# Nanobody substitutions against the RQC P-site tRNA stabilizing factor

Target, the bacterial RQC P-site tRNA stabilizing factor: MRLDKYLKISRLIKRRTVANEACDAGRVLVNEQQVRASYQVKPGDIIEINMGTRAVRVEVLSVQENVGKNDAPLLYRLLR

Starting nanobody, numbered sequentially along the chain: QVQLVESGGGLVQAGGSLRLSCAVSGRTDSVGIVGWFRQAPGKEREFVAGIDWDDGTTYVADSAKGRFTISRDNAKNSVYLQMDSLKPEDTALYYCAAILFFIKELGYLADLYEYWGQGTQVTVSS

The predicted pose of the binder on its target:
């Protein structure tokens, strides 16, 4: 699954176009590396999203399509 | 860029009401959550309430539940904080802020908000 799609379905970033722009701007790292929005997300990947003065880090737990709104938080584990 | 401008603050007696407004402009299509925070002198910024910019889902801090209501006017790109049954402890500088990325579980953490208004003072007298 593409990173921009994963960010949208997990509801970490609400719109796929916004997720794509965040990747292009270098605000999203996977395993400490800047990646393109087309990066193929895998379970165990560490995604870091830079949010102004702080970053949010998540571990990918599952890569599933057709996940309901209430189940989206089950796709990842929030890290410290 | 997103810009936020607060208004509606003022002086009110305990038990009274105020409605704060937050005008949101710029790249509003990228906004995930709009939140209200407050900061009293010598204290840290405190989450008050937030609203999902798209679906209108609201989140209210325990200290404000039953007294404060957050809402959105889609036509005006504005967010409102209706504050009822005000107490002297509600005295603070109230800020409107935005997260561009929707992170539901973290919408209460001020450090994750990228865009901030200049604040509007609310003073509740005894």
């Amino acid at each position: 699954m593409r990173l921009d799609k994963y960010l949208k379905i997990s509801r970490l970033i609400k719109r796929r176009t916004v997720a794509n722009e965040a990747c292009d701007a270098g605000r999203v790292l996977v395993n400490e590396q800047q990646v393109r929005a087309s990066y193929q997300v895998k379970p165990g990947d560490i995604i870091e999203i830079n949010m102004g003065t702080r970053a949010v880090r998540v571990e990918v737990l599952s890569v599933q399509e057709n996940v309901g709104k209430n189940d989206a938080p089950l796709l990842y584990r929030l890290l410290r | 860029q997103v810009q936020l401008v607060e208004s509606g603050g003022g002086l009110v007696q305990a038990g009274g009401s105020l409605r704060l407004s937050c005008a949101v402009s710029g790249r509003t299509d990228s906004v995930g959550i709009v939140g209200w925070f407050r900061q009293a002198p010598g204290k840290e910024r405190e989450f008050v309430a937030g609203i999902d910019w798209d679906d209108g889902t609201t989140y209210v801090a325990d200290s404000a539940k039953g007294r404060f209501t957050i809402s959105r006017d889609n036509a005006k790109n504005s967010v409102y904080l209706q504050m009822d049954s005000l107490k002297p402890e509600d005295t603070a500088l109230y800020y409107c802020a935005a997260i561009l990325f929707f992170i539901k579980e973290l919408g209460y953490l001020a450090d994750l908000y990228e865009y901030w208004g200049q604040g509007t003072q609310v003073t509740v007298s005894s």

All structures and effects described here come from computation, and none has been measured experimentally.

## Asp55His/Phe102Tyr/Leu106Asn

How does the starting nanobody respond to substitutions in its CDR2 and CDR3 binding loops?

Result: The mutant underperforms in silico. In the starting design, Asp55 forms a salt bridge with target Lys69, Phe102 shares a backbone hydrogen bond with target Leu12, and Leu106 rests on target Val56 and Leu78. The mutant cannot be placed reliably, but losing a negative charge and putting an amide on a hydrophobic patch are both plausible costs.

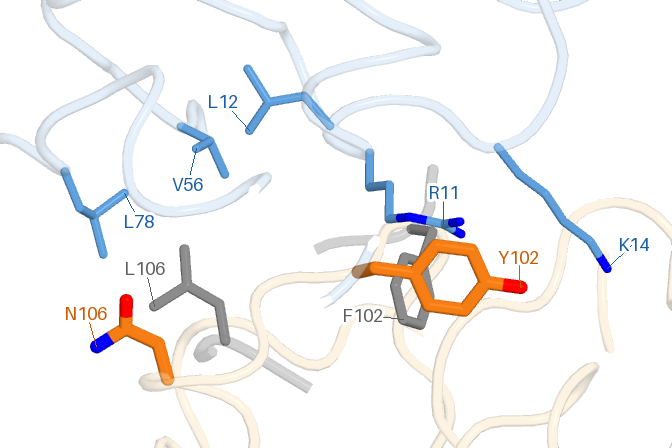
Phe102Tyr and Leu106Asn near target Leu12, Val56 and Leu78, with old side chains gray, new ones orange and target residues blue. Each close-up shows one of several predicted models, with close polar atoms joined by dashes; a bond that most other predictions lack is treated as absent in the text.

## Ser30Ile/Ile103Met

What do isoleucine in CDR1 and methionine in CDR3 do?

Result: Predicted stability is essentially unchanged, so the starting design remains the incumbent. Ile30 touches target Val18, as serine does. The flexible Met103 exchanges target Leu12 and Met51 for Pro73 and Tyr76, while binder Leu106 loses target Val56. Packing appears to move without improving.

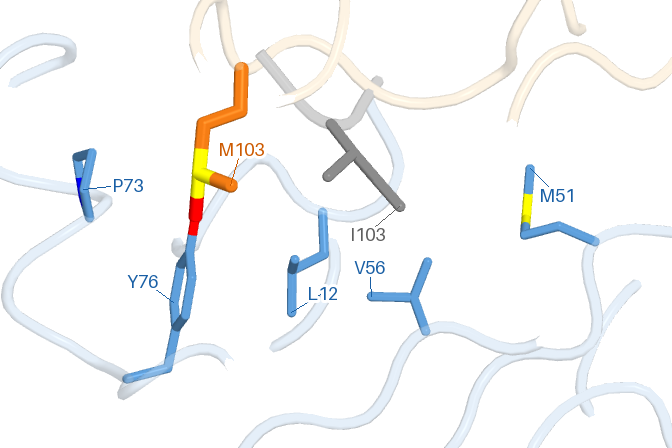
Ile103Met among target Leu12, Met51, Pro73 and Tyr76.

## Asp29Gly/Asp55Ala

What happens when two aspartates give way to small neutral residues?

Result: This is a predicted loss. The incumbent's Asp29, in CDR1, has a backbone-mediated hydrogen bond with target Arg15, and its Asp55 pairs with target Lys69. The mutant's position is uncertain, though shedding acids may be unfavorable against so basic a surface.

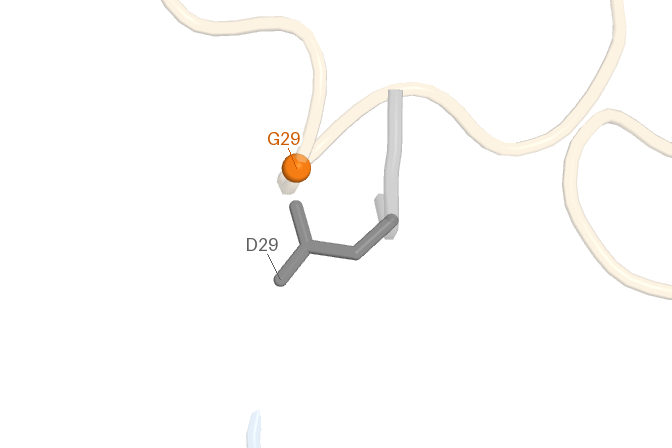
Asp29Gly, with no target residue near enough to be drawn.

## Asp52Thr/Asp54Thr/Phe101Tyr

How do two CDR2 threonines and a CDR3 tyrosine fare?

Result: They are predicted to destabilize the complex. Binder Asp52 has no consistent partner, but Asp54 lies against target Lys14 and pairs with Arg15. Phe101 nestles among target Ile13, Val18, Ala22, Arg27 and Met51. With no dependable model of the mutant, either the missing charges or a hydroxyl in that largely nonpolar pocket could be responsible.

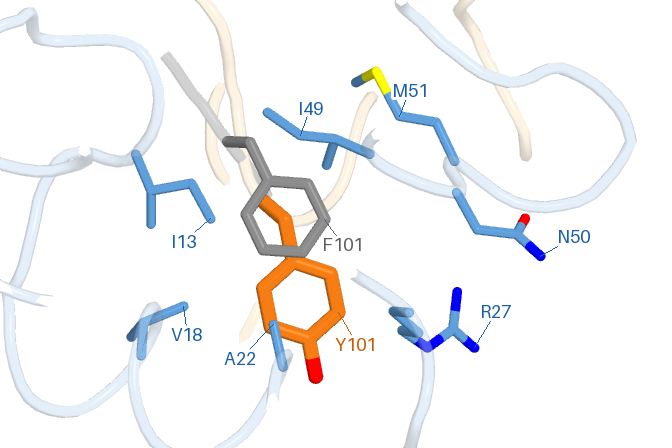
Phe101Tyr beside target Ile13, Val18, Ala22 and Met51.

## Thr57Glu/Glu114Tyr

What follows from adding an acid to CDR2 and removing one from CDR3?

Result: There is no clear predicted change. The incumbent's Thr57 only grazes target Lys69, whereas Glu114 pairs with target Arg27, touches Met51 and hydrogen-bonds to the Gly52 backbone. Tyrosine cannot form that salt bridge, so the old contacts do not explain the tie, and the mutant's pose is too uncertain to help.

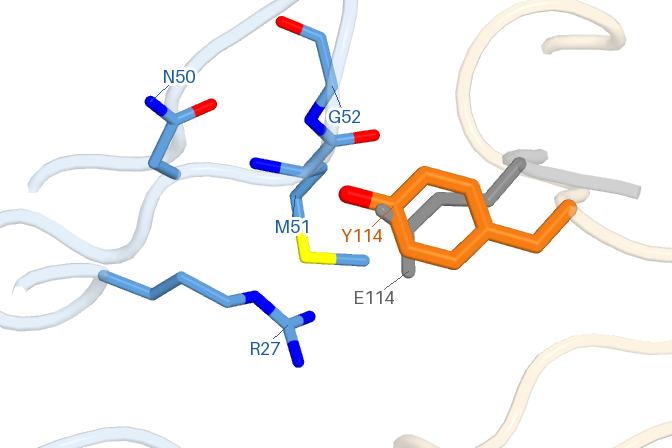
Glu114Tyr near target Arg27, Met51 and Gly52.

## Ser30Asn/Leu106Ile/Leu109Ile

Does it matter if CDR1 takes an asparagine and two CDR3 leucines become isoleucines?

Result: The mutant performs about as well in silico, although its placement is doubtful. In the incumbent, Ser30 meets target Val18, Leu106 covers target Val56 and Leu78, and Leu109 brushes target Arg54. Isoleucine keeps leucine's size and hydrophobicity, which may be enough here.

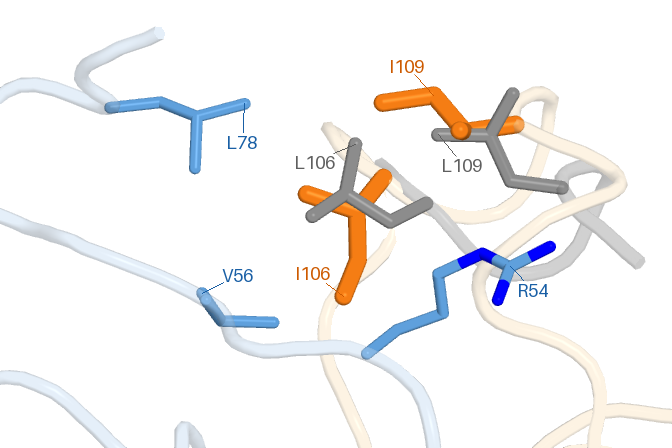
Leu106Ile and Leu109Ile with target Arg54, Val56 and Leu78.

## Phe101Arg/Phe102Gln

What is the effect of making both CDR3 phenylalanines polar?

Result: A predicted loss follows. No trustworthy pose emerges, but arginine would bring a positive charge into Phe101's hydrophobic pocket, close to target Arg27. Glutamine could in principle keep Phe102's backbone bond to target Leu12, though it gives up the ring.

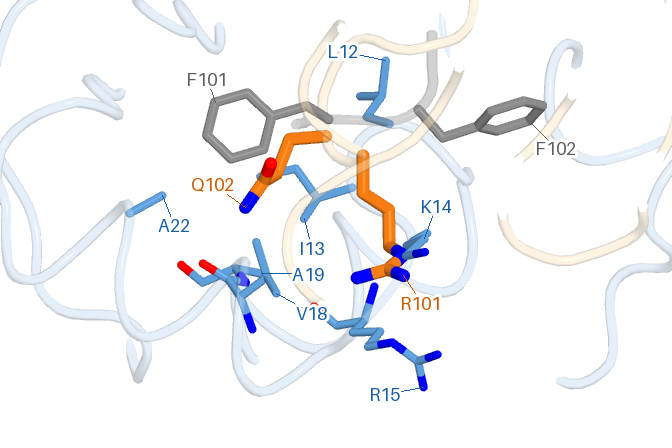
Phe101Arg and Phe102Gln, overlaid on the earlier design's pose, near target Leu12, Ile13, Val18 and Ala22.

## Val31Ile/Gly32Asn/Lys104Pro

How do neighboring CDR1 substitutions combine with a CDR3 proline?

Result: The mutant shows a large predicted gain and becomes the incumbent. Where Gly32 only skims target Lys14, Asn32 packs against it and hydrogen-bonds to the target's Leu12 backbone. Ile31 gives up valine's backbone-mediated bond to that lysine. Pro104 lightly touches target Pro73 and Tyr76, replacing a lysine with no lasting contact.

Elsewhere, binder Asp55 gains a salt bridge to target Arg11 and Thr57 a hydrogen bond to target Lys69, while binder Asp111 and Glu114 lose packing on target Arg54 and Met51, respectively. The new amide, a stiffer CDR3 and reduced positive charge could all contribute.

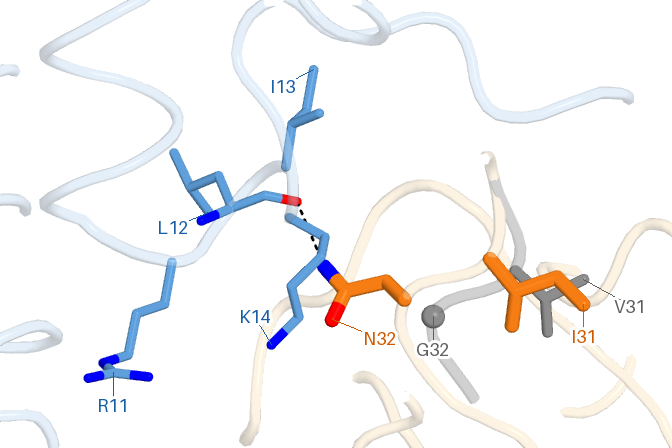
Val31Ile and Gly32Asn beside the target loop from Arg11 to Lys14.

## Phe102Tyr/Leu106Tyr

What do two tyrosines do in CDR3?

Result: They are predicted to destabilize the complex severely. Tyr102 loses the backbone bond to target Leu12, and Tyr106 keeps target Leu78 but not Val56. Binder Asn32 also loses its Leu12 bond, and Asp55 its bridge to target Arg11. New contacts, including salt bridges from binder Asp52 and Asp54 to target Lys69 and Lys14, do not compensate. The bulkier side chains may push the nanobody out of register.

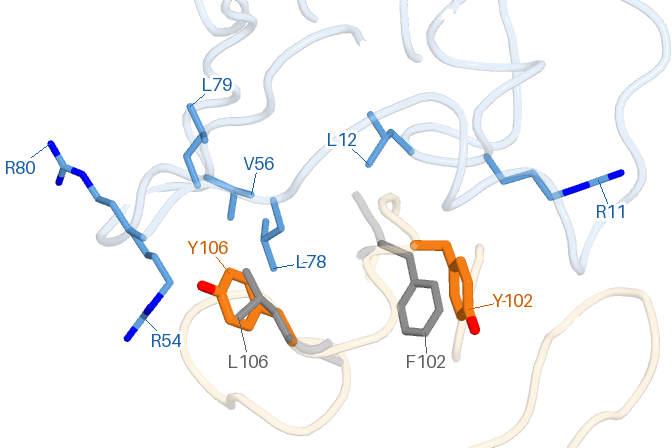
Phe102Tyr and Leu106Tyr near target Arg11, Leu12, Val56 and Leu78.

## Asn32Gly/Ile103Pro

What if position 32 reverts to glycine while position 103 becomes proline?

Result: The predicted loss is large. In the incumbent, Asn32 engages target Leu12 and Lys14, and Ile103 lies across target Leu12, Val56 and Leu78. Neither replacement holds a stable contact. Salt bridges from binder Asp52, Asp54 and Asp55 to the target's Arg11–Arg15 loop also disappear, suggesting that the disruption spreads to CDR2.

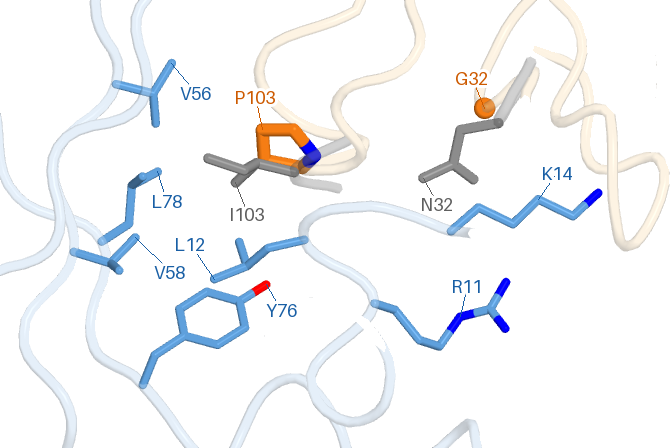
Asn32Gly and Ile103Pro with target Leu12, Lys14, Val56 and Leu78.

## Ser30Ala/Phe101Val/Ile103Val

How does the interface respond to smaller, nonpolar side chains?

Result: The mutant is about level in silico, and the incumbent stays. Ala30 still touches target Val18. Val101 keeps target Ile13, Ile49 and Met51 but loses Ala22, Arg27 and Val28, and Val103 retains only target Leu78. Binder Asp55 loses target Arg11. The thinner contacts do not explain the tie, but hydrophobic character may matter more than size at 101 and 103.

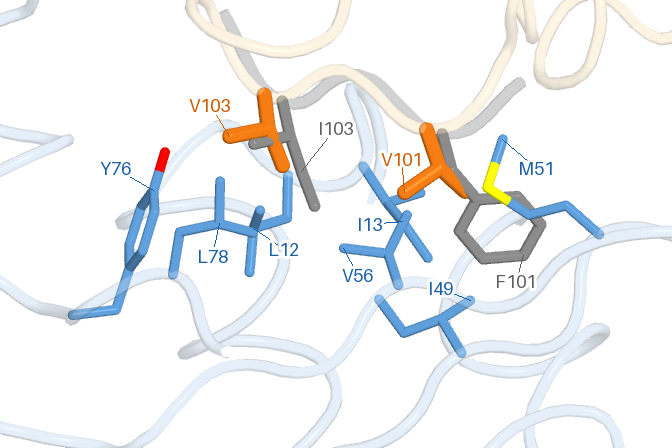
Phe101Val and Ile103Val among target Ile13, Ile49, Met51 and Leu78.

## Phe101Trp/Phe102Gly

What comes of enlarging one CDR3 ring and deleting its neighbor?

Result: The mutant badly underperforms in silico. Its binding mode is unresolved, so the reasons are tentative. Tryptophan may overfill Phe101's pocket around target Ile13 and Met51, and glycine may loosen the backbone that bonds to target Leu12.

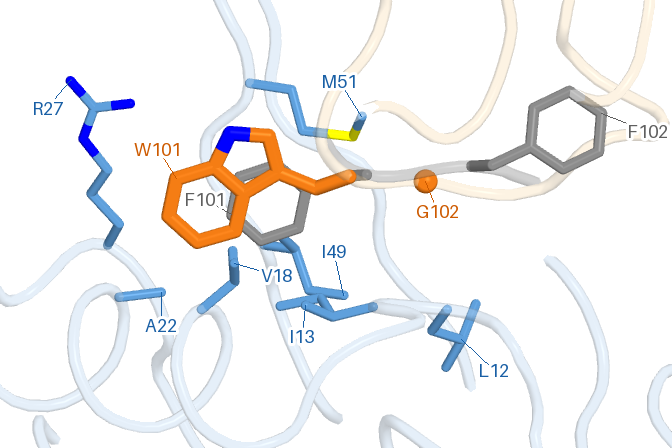
Phe101Trp and Phe102Gly near target Leu12, Ile13, Ile49 and Met51.

## Asn32Met/Ile103Leu/Glu114Asp

How does a CDR1 methionine fare alongside two conservative CDR3 substitutions?

Result: The combination gives a steep predicted loss, with no reliable pose. Methionine cannot reproduce Asn32's side-chain hydrogen bonding to the target's Leu12 backbone, making it a reasonable suspect. Leucine also alters the shape that Ile103 presents to target Val56 and Leu78, and aspartate shortens the acid paired with target Arg27.

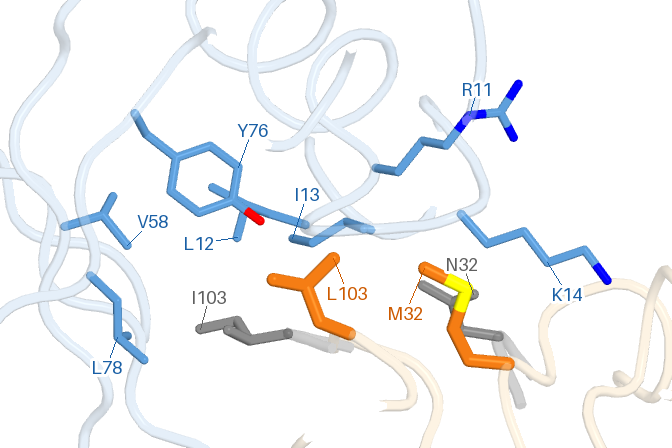
Asn32Met and Ile103Leu with target Leu12, Lys14 and Leu78.

## Glu105Tyr/Leu106Val

What happens when an aromatic and a valine sit side by side in CDR3?

Result: Predicted stability falls sharply. The incumbent's Glu105 leans on target Leu78, and Leu106 spans target Val56 and Leu78. The mutant's arrangement is unclear, but valine may fall short of that strand surface, and tyrosine adds bulk while removing a negative charge.

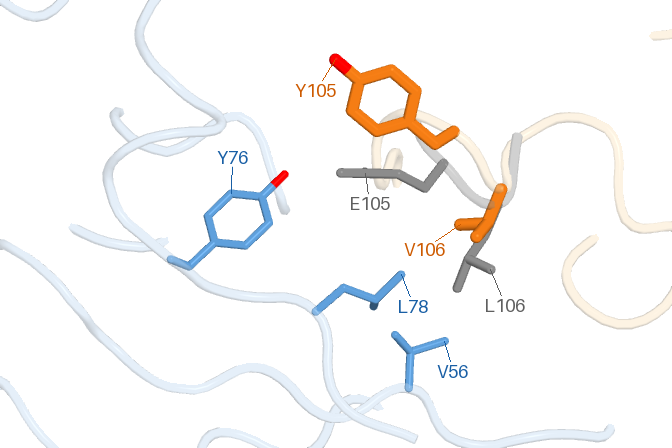
Glu105Tyr and Leu106Val beside target Val56, Tyr76 and Leu78.

## Leu106Trp/Leu112His/Glu114Gly

How do tryptophan, histidine and glycine suit the later part of CDR3?

Result: They are predicted to destabilize the complex greatly. Tryptophan may crowd Leu106's site, histidine is a more polar substitute for Leu112 against target Met51 and Arg54, and glycine removes Glu114's bridge to target Arg27. Without a credible pose, these possibilities cannot be separated.

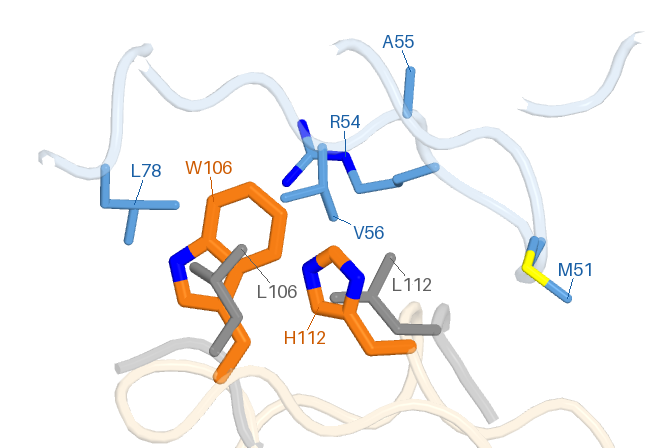
Leu106Trp and Leu112His near target Met51, Arg54, Val56 and Leu78.

## Leu100Val/Glu114Asp

What does trimming a carbon from each of two CDR3 side chains do?

Result: This mutant outperforms the incumbent in silico and replaces it. Leu100 makes only glancing contacts, whereas Val100 settles against target Ile13. Asp114 keeps the salt bridge to target Arg27 and adds a hydrogen bond to the target's Gly52 backbone. Binder Phe101 gains target Leu12, while Ile99 loses target Met51.

The shorter residues may let CDR3 sit more snugly. Glu114Asp also appears in the unfavorable Asn32Met mutant, which suggests that the other substitutions drive that loss.

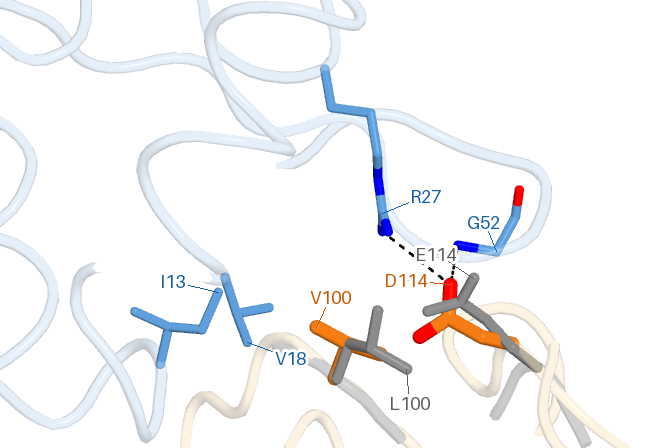
Leu100Val and Glu114Asp with target Ile13, Arg27 and Gly52.

## Ser30Ile/Leu112Val

How does isoleucine at position 30 fare when paired with valine at 112?

Result: The pair is predicted to stabilize the complex and is carried forward. Ile30 offers target Val18 more nonpolar surface than serine does. Val112 keeps target Met51 and Arg54 but releases Val56, as does binder Ile103. Binder Asp29 gains a backbone-mediated bond to target Arg15, and Asp54 a salt bridge to target Lys14. Since Ser30Ile gives no gain alongside Ile103Met, the benefit may depend on Val112 or on the altered background.

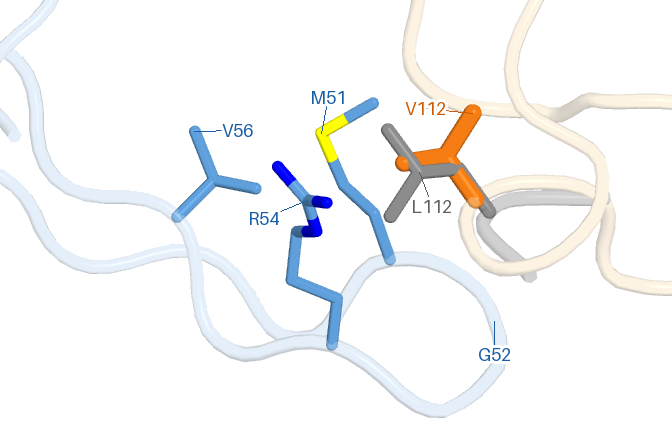
Leu112Val beside target Met51, Arg54 and Val56.

## Ile30Ala/Asp52Leu

What is the effect of alanine in CDR1 together with leucine in CDR2?

Result: A large predicted loss leaves the incumbent in place. Ala30 still reaches target Val18, but Leu52 finds no steady partner where aspartate pairs with target Lys14. Binder Asn32 loses its packing on that lysine, and Asp54 its bridge to target Arg15. Alanine at 30 is tolerated in an earlier mutant, so the missing acid is the likelier cause.

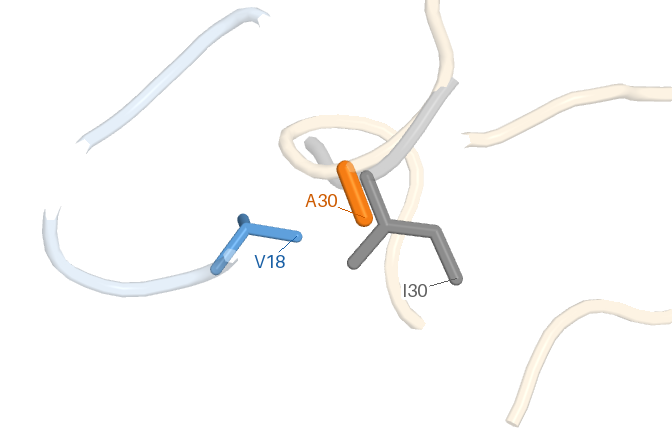
Ile30Ala next to target Val18.

## What the target wants from a binder

The best design carries Ser30Ile/Val31Ile/Gly32Asn/Leu100Val/Lys104Pro/Leu112Val/Glu114Asp. It far outperforms the starting nanobody in silico and has a confidently modelled interface.

Final sequence: QVQLVESGGGLVQAGGSLRLSCAVSGRTDIINIVGWFRQAPGKEREFVAGIDWDDGTTYVADSAKGRFTISRDNAKNSVYLQMDSLKPEDTALYYCAAIVFFIPELGYLADVYDYWGQGTQVTVSS

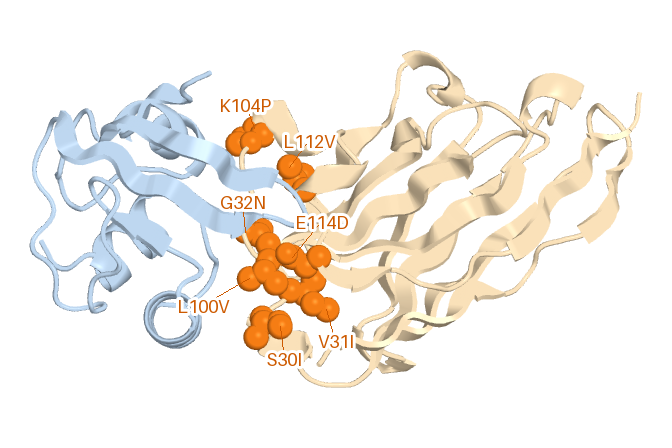
The final complex, with the target pale blue, the binder pale orange and side chains that differ from the start as orange spheres.

The predictions favor a hydrophobic CDR3 with side chains of moderate size. Binder Phe101 fills the pocket around target Ile13, Ile49 and Met51, where valine also appears tolerable. Phe102 holds the backbone bond to target Leu12, Ile103 and Leu106 cover the target's Leu12, Val56 and Leu78 patch, and valines suit positions 100 and 112.

Around this core, the predictions favor acids facing the target's basic residues: binder Asp52 and Asp54 at target Lys14 and Arg15, binder Asp55 at target Lys69, and binder Asp111 and Asp114 at target Arg54 and Arg27. The binder's own Arg27 pairs with target Glu21. Asn32 against target Lys14 arrives with Ile31 and Pro104 in the largest predicted gain, while position 30 seems permissive.

Because every mutant combines substitutions, individual assignments remain inferences. The predictions nonetheless argue against removing the CDR2 acids, replacing Asn32 or Phe102, putting proline at 103, or placing polar or larger aromatic side chains at 101 and 106.